The target is a Deinococcus protein, the transcription regulator PadR N-terminal domain-containing protein.

Target sequence: MARVPHTSPHTRAVLAALLAAYPAHRYGYDLSKQTELKSGTLYPILQRLHEQGYLVAEWEASPHAGKPPRHIYRLTEDGLRLAREQRGENQRLRLKGALA

Starting nanobody, numbered sequentially along the chain: QVQLVETGGGLVQPGGSLRLSCTASGFINLLLLDNWVRQAPGKGLEWLSGIPRNGGSTYYADSVKGRFTISRDNAKNTLYLQMNSLQPDDTAVYFCAKWLAIGSDDSDLRDYFVYWGQGTQVTVSS

Predicted complex (target, then binder):
Amino acid sequence: MARVPHTSPHTRAVLAALLAAYPAHRYGYDLSKQTELKSGTLYPILQRLHEQGYLVAEWEASPHAGKPPRHIYRLTEDGLRLAREQRGENQRLRLKGALA
Amino acid sequence: QVQLVETGGGLVQPGGSLRLSCTASGFINLLLLDNWVRQAPGKGLEWLSGIPRNGGSTYYADSVKGRFTISRDNAKNTLYLQMNSLQPDDTAVYFCAKWLAIGSDDSDLRDYFVYWGQGTQVTVSS
């Protein structure tokens, strides 16, 4: 019944990584490592999810002198719902494939 | 693509002030951090200050906190650095740089920033 928004496999990977950390946030570097997506692919996904209200992006001062602030990400309530729907739909699709 | 042009450098006496400008053209991403970075003669890159495109707090390195002020005029697509109480060790080439917001504590500053200006020379001397 749940209508899955049009999302790419890369977007679903990013949502899964953020869901796994919820309610904690993730640094962009950690997301890049976890999803194996490079900045050129990952950043547009994060920006689009942010624009659509699915994640919060905040700047956090670095604990190391002379370093720029770090960018952190976590799911909003809407993002959490979307990520859970994506996980559930993936599970259903896997079950269908296993019966073949 | 994004181009960054710095202006406002020059020669100033110790204790003096300068205002640097950085005008950007091309596509501007809302999640970018706009930054000032400098390189003194014979030294590596030093990050000075950053301001997020979407508002929020400004950030400063301890070496310039209280003396330098970063600001932005979104209508003019221009980033500023007001530098007060300049001393001879502030002599450097000053760059504006834009960050894609993906980096770690271990990353080199060059890995943090995708877009760089050409730099503007600031010389503080008697």

All structures and binding outcomes here come from computation, not measurement.

## Round 1: L32S/A101G/I102F

L32S/A101G/I102F is predicted to improve binding and becomes the incumbent, the design on which later mutations are made. In CDR3, I102 rests against target S39, L42 and Y43; phenylalanine also reaches G28 and L46, plausibly filling this largely hydrophobic patch better. Binder G101 gives up most of alanine's contact with target W59 and H71, while CDR1 position 32 loses a backbone hydrogen bond to target Y43. No single mutation can be credited.

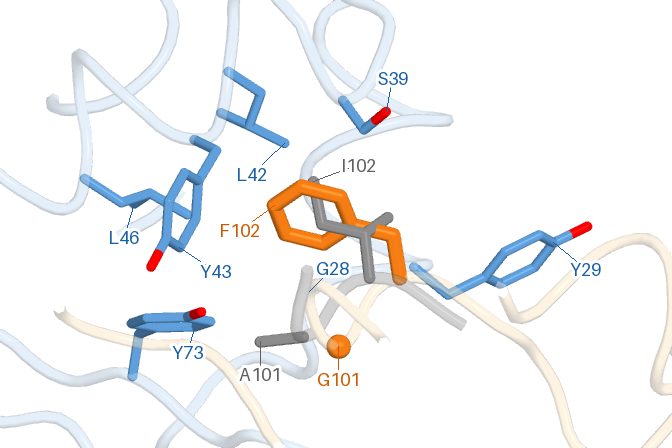
I102F and A101G near target G28, L42, Y43 and L46, with old side chains gray, new ones orange and target residues blue. In every panel, a dashed line is a polar contact in that particular model; the text goes by what most predictions agree on, which may be fewer bonds.

## Round 2: L31W

L31W is predicted to be harmless but no help, so the incumbent stays. The CDR1 tryptophan extends to target L55, A57 and Y73, but the leucine's backbone hydrogen bonds to target Y43 and H71 disappear. The added surface may simply offset the lost bonds.

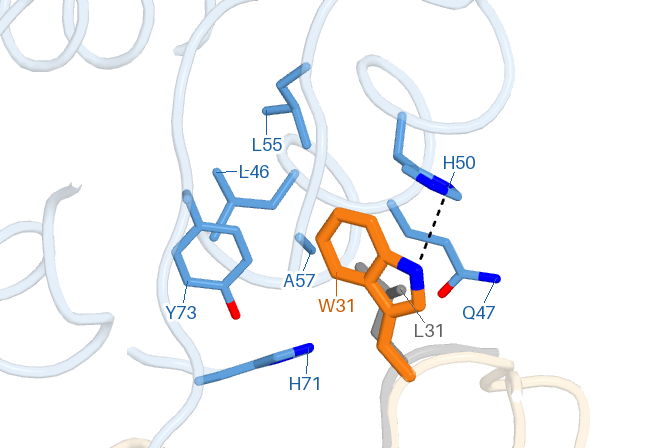
L31W among target H50, L55, A57, H71 and Y73.

## Round 3: L30F

Predicted binding is essentially unchanged by L30F, which is not kept. This CDR1 side chain trades contact with target Q47 for H50 and E51, polar neighbours that apparently offer a ring no advantage.

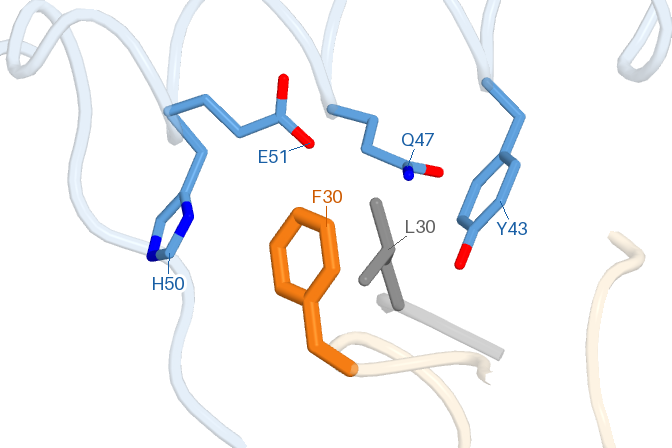
L30F beside target Q47, H50 and E51.

## Round 4: Y59F

Y59F is expected neither to help nor to hurt, and tyrosine stays. Removing the hydroxyl from this CDR2 residue costs a hydrogen bond to the backbone of target W59, but the ring still lies against target W59, A61 and P69. The ring therefore seems to matter more than the bond.

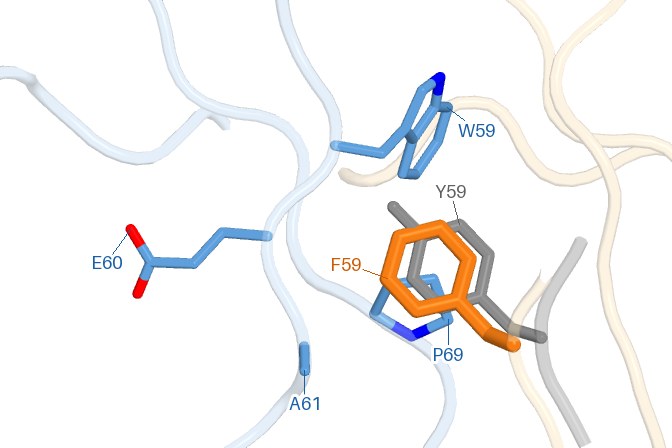
Y59F against target W59, A61 and P69.

## Round 5: L31Q/L33F/P52F

L31Q/L33F/P52F is predicted to impair binding severely and is discarded. The variant cannot be placed reliably, so its contacts are unknown. In the incumbent, L33 of CDR1 and P52 of CDR2 both meet target W59, where phenylalanines might crowd each other. Glutamine also makes binder position 31 polar beside target Y43 and L46.

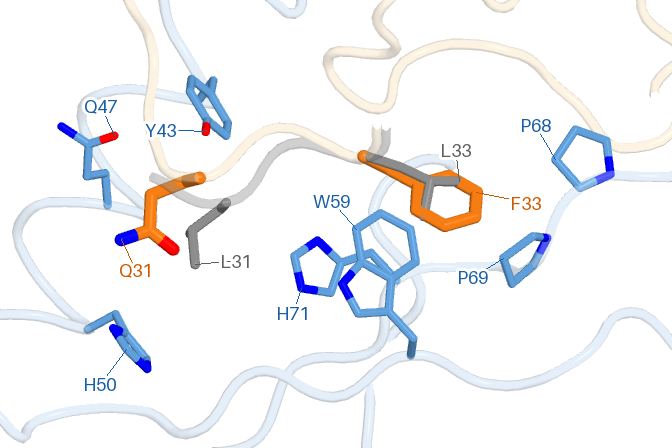
L31Q and L33F overlaid on the incumbent's pose, near target Y43, W59 and P69.

## Round 6: Y59E/L100Y/D105Q

Y59E/L100Y/D105Q is expected to hurt, and the incumbent stands. Binder E59 retains only target P69, losing W59 and A61. In CDR3, neutral Q105 forfeits aspartate's salt bridge to target R70 and hydrogen bond to H64, while binder Y100 contacts target Y43 as leucine does. Either set of losses could explain the decline.

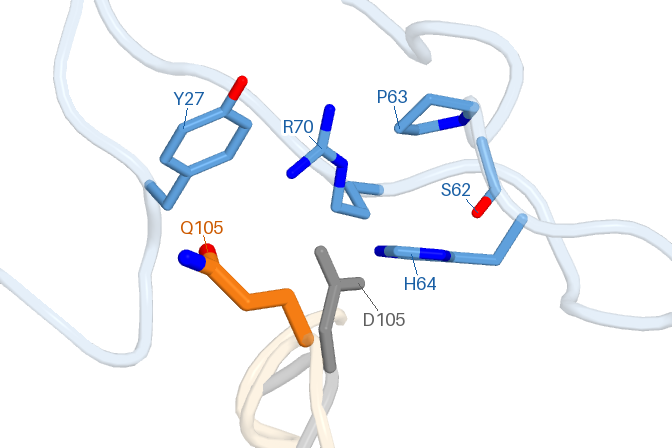
D105Q near target H64 and R70.

## Round 7: Y59R

On its own, Y59R is predicted to be very harmful, and it is rejected. No dependable model of the complex emerges. Since phenylalanine is tolerated here, a flexible, charged side chain is probably a poor substitute for a ring on the nonpolar surface of target W59, A61 and P69.

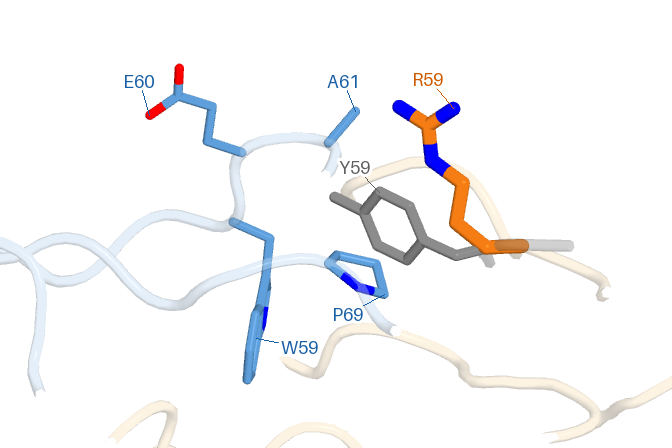
Y59R with target W59, A61 and P69.

## Round 8: L33M/P52F/D105Y

L33M/P52F/D105Y is expected to hurt badly and is dropped. With no trustworthy placement, only the old contacts offer clues: binder L33 and P52 sit against target W59, and binder D105 pairs with target R70. P52F recurs from round 5, which casts suspicion on it without isolating it.

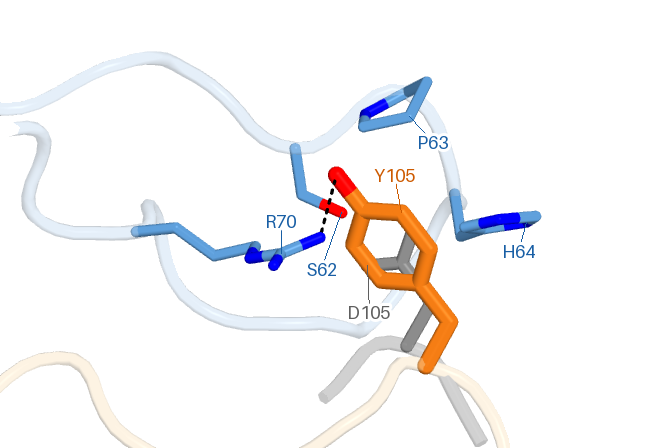
D105Y with target S62, H64 and R70.

## Round 9: L31Y/Y59V

L31Y/Y59V is predicted to impair binding greatly, leaving the incumbent in place. The bound arrangement is uncertain. Binder position 31 accepts tryptophan, so size alone is an unlikely problem there; losing the CDR2 ring that covers target W59 and A61 is a plausible but unproven cause.

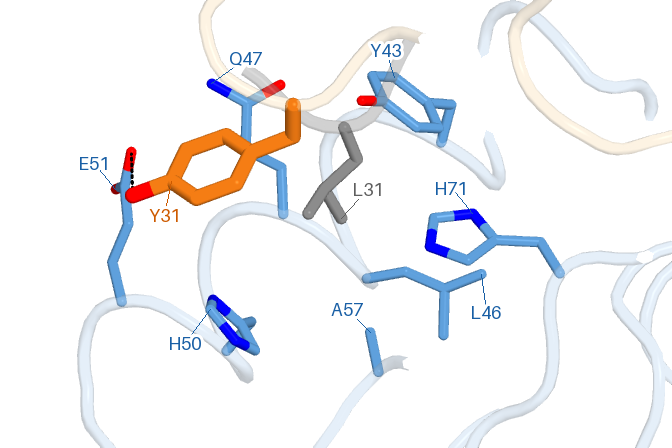
L31Y near target Y43, Q47, H50 and H71.

## Round 10: L30T/F102L

The pair L30T/F102L is predicted to be neutral and is not adopted. Binder T30 only grazes target Q47 and E51. Binder L102 loses the ring's contact with target L42 and L46 but gains a backbone hydrogen bond to Y43, which may compensate.

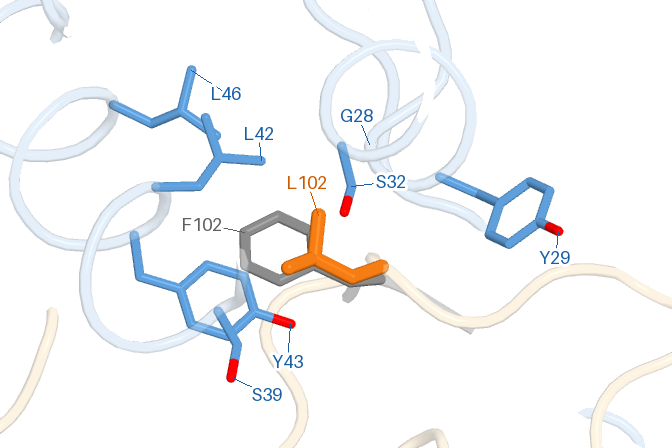
F102L among target G28, S39, L42, Y43 and L46.

## Round 11: L31S/F102W/D105L

L31S/F102W/D105L is predicted to be harmful and is set aside. Binder W102 touches the same residues as phenylalanine, which points toward the other mutations. Small S31 surrenders nearly all of leucine's contact with the target helix from Y43 to H50. Binder L105 stays against target H64 and R70 but forms neither the hydrogen bond nor the salt bridge.

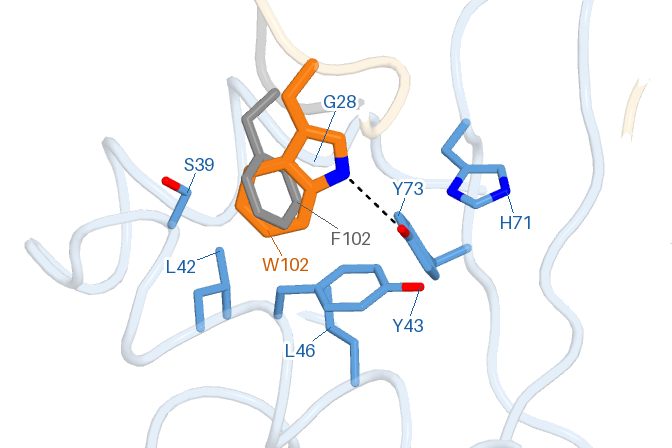
F102W among target G28, S39, L42, Y43 and L46.

## Round 12: L30T/D105E

No real change is expected from L30T/D105E, and the incumbent remains. Though longer than aspartate, glutamate preserves the salt bridge to target R70 and the hydrogen bond to H64. Threonine again loosens contact with target Q47 at no evident cost.

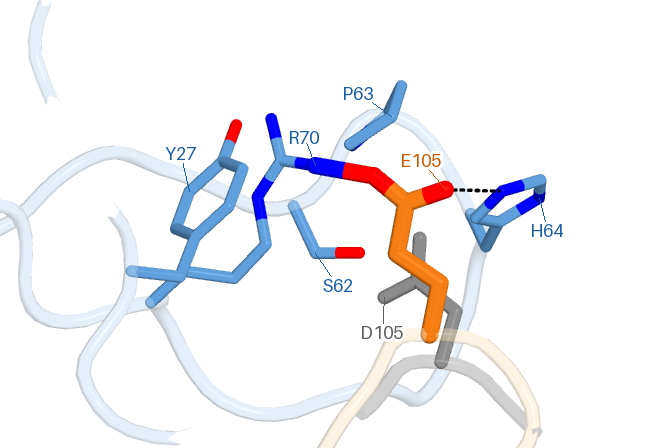
D105E beside target H64 and R70.

## Round 13: S104A

S104A is predicted to be harmless, without a gain to carry forward. Both serine and alanine at this CDR3 position touch target Y29, suggesting that the hydroxyl contributes little.

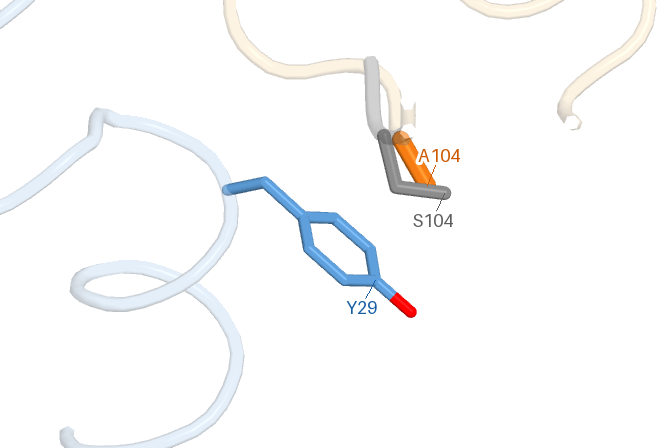
S104A against target Y29.

## Round 14: P52M/L100F/F102W

P52M/L100F/F102W is expected to hurt severely and is discarded. It yields no reliable complex. All three side chains grow, one beside target W59 and the others beside target Y43, so crowding is possible. Binder W102 and an aromatic residue at 100 each allow a defined complex in other rounds, whereas no replacement of P52 does.

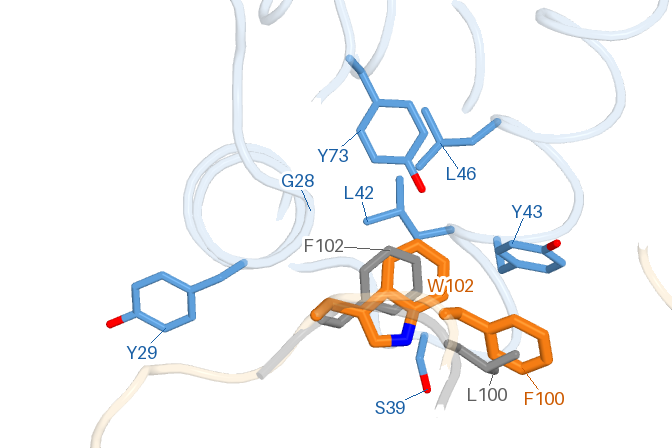
F102W and L100F near target S39, L42, Y43 and L46.

## Round 15: W99M

W99M is predicted to improve binding and gives a new incumbent. In CDR3, methionine keeps tryptophan's contact with target W59 and P68 but releases P69. Meanwhile binder L100 gains a backbone hydrogen bond to target H71, and binder L31 reaches target A57. The slimmer, flexible side chain may let the surrounding loops settle closer.

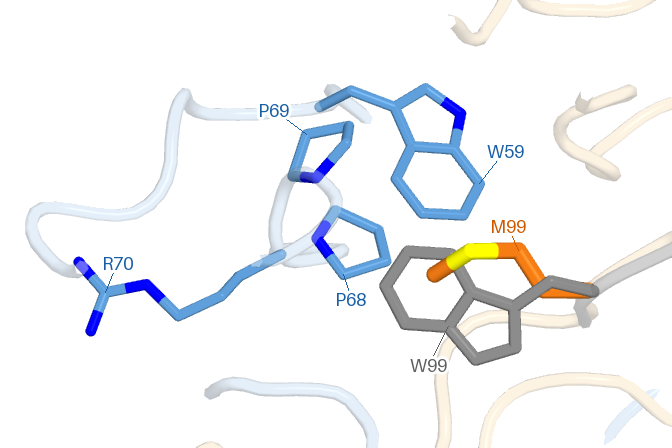
W99M beside target W59, P68 and P69.

## Round 16: L100I/F102R/L109Y

L100I/F102R/L109Y, all in CDR3, is predicted to be very harmful and is rejected. Binder R102 leaves the hydrophobic patch for target P68 and H71, making hydrogen bonds but approaching the like charge of target R70. Binder I100 still meets target Y43, and binder Y109 adds target K67, yet CDR1 loses backbone hydrogen bonds to target Y43. A charge replacing the nonpolar ring is a likely cause, though not isolated.

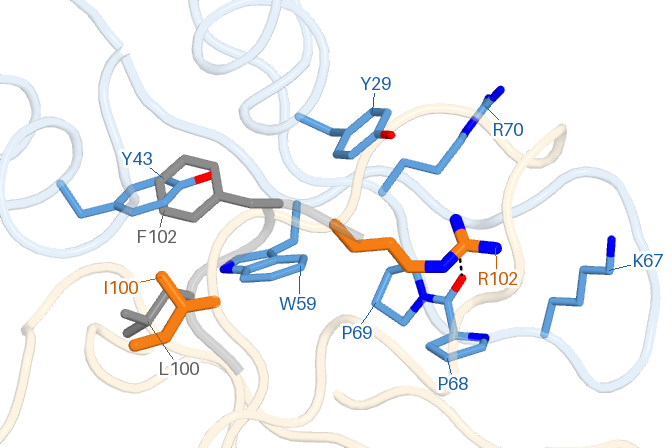
F102R and L100I with target Y43, P68 and R70.

## Round 17: N29F/Y112R

N29F/Y112R is expected to help, and both mutations join the incumbent. In CDR1, F29 meets target Y43 as asparagine does, perhaps making a better partner for its ring. In CDR3, R112 largely gives up tyrosine's contact with target P68. Binder D105 gains a hydrogen bond to target S62, while binder S107 loses a backbone bond to target K67. These shifts do not reveal which mutation is responsible.

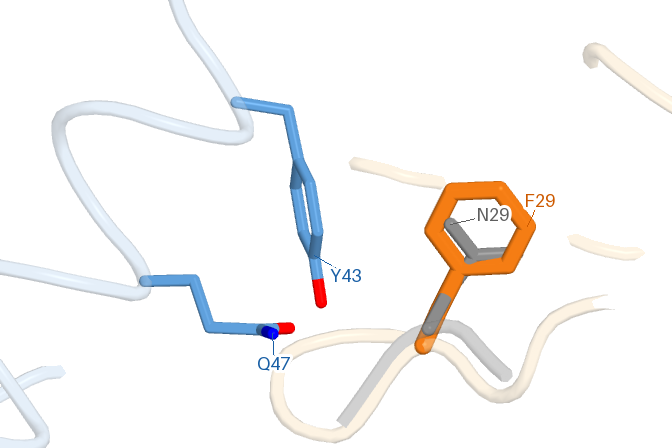
N29F near target Y43 and Q47.

## Round 18: L30I

L30I is predicted to make little difference, so leucine stays. The backbone hydrogen bond to target Y43 persists, and the one to Q47 gives way to simple contact. As before, side-chain identity seems unimportant here.

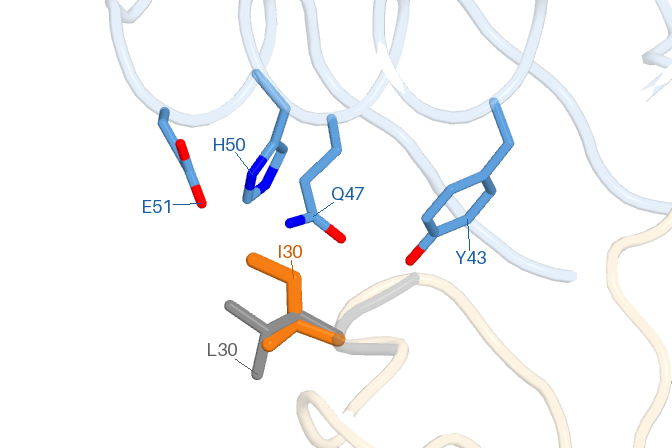
L30I beside target Y43 and Q47.

## Round 19: D105E

Made alone, D105E is expected to be neutral and is not retained. Glutamate keeps the hydrogen bonds to target S62 and K67 and forms a salt bridge to R70 that the incumbent now lacks, but it loses contact with target H64. The exchange appears even.

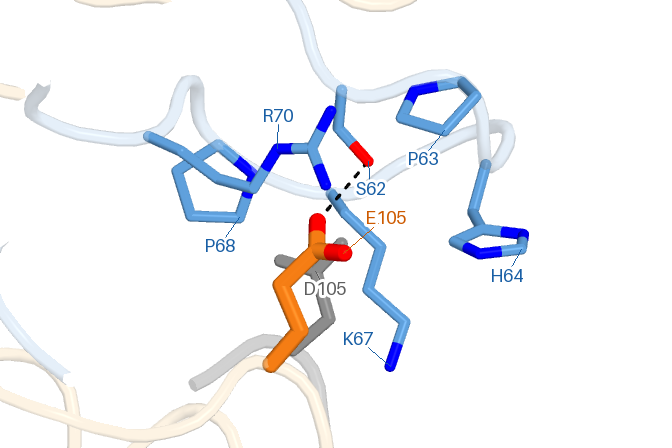
D105E among target S62, H64, K67 and R70.

## The resulting design

The best design carries N29F/L32S/W99M/A101G/I102F/Y112R. It is predicted to bind far better than the start, with a confidently modelled interface.

Final sequence: QVQLVETGGGLVQPGGSLRLSCTASGFIFLLSLDNWVRQAPGKGLEWLSGIPRNGGSTYYADSVKGRFTISRDNAKNTLYLQMNSLQPDDTAVYFCAKMLGFGSDDSDLRDRFVYWGQGTQVTVSS

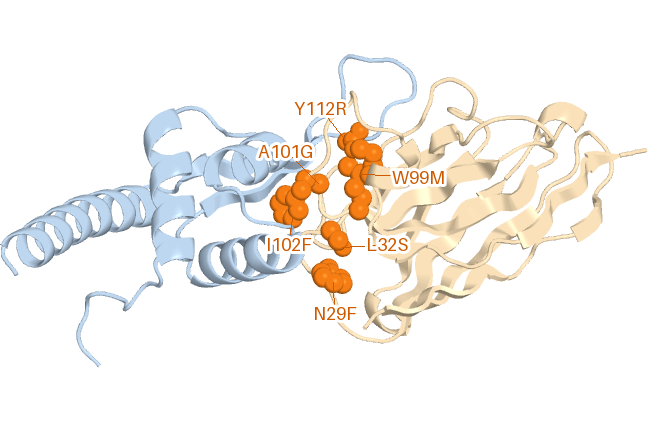
The final complex, with the target pale blue, the binder pale orange and mutated side chains as orange spheres.

Around target Y43, the predictions favor hydrophobic binder residues: phenylalanine or leucine at 102, leucine or tryptophan at 31, and possibly phenylalanine at 29, supported by CDR1 backbone hydrogen bonds. Around target W59, P68 and P69, they favor an aromatic ring at binder position 59 and methionine over tryptophan at 99, with L33, P52 and framework W47 retained. Near target R70, either acidic residue suits binder position 105. Binder positions 30 and 104 tolerate the substitutions tried.

The predictions argue most directly against arginine at binder position 59. On evidence from combined mutations only, they also disfavor other nonaromatic residues there, bulky replacements for P52, arginine at 102, serine or glutamine at 31, and loss of the negative charge at 105.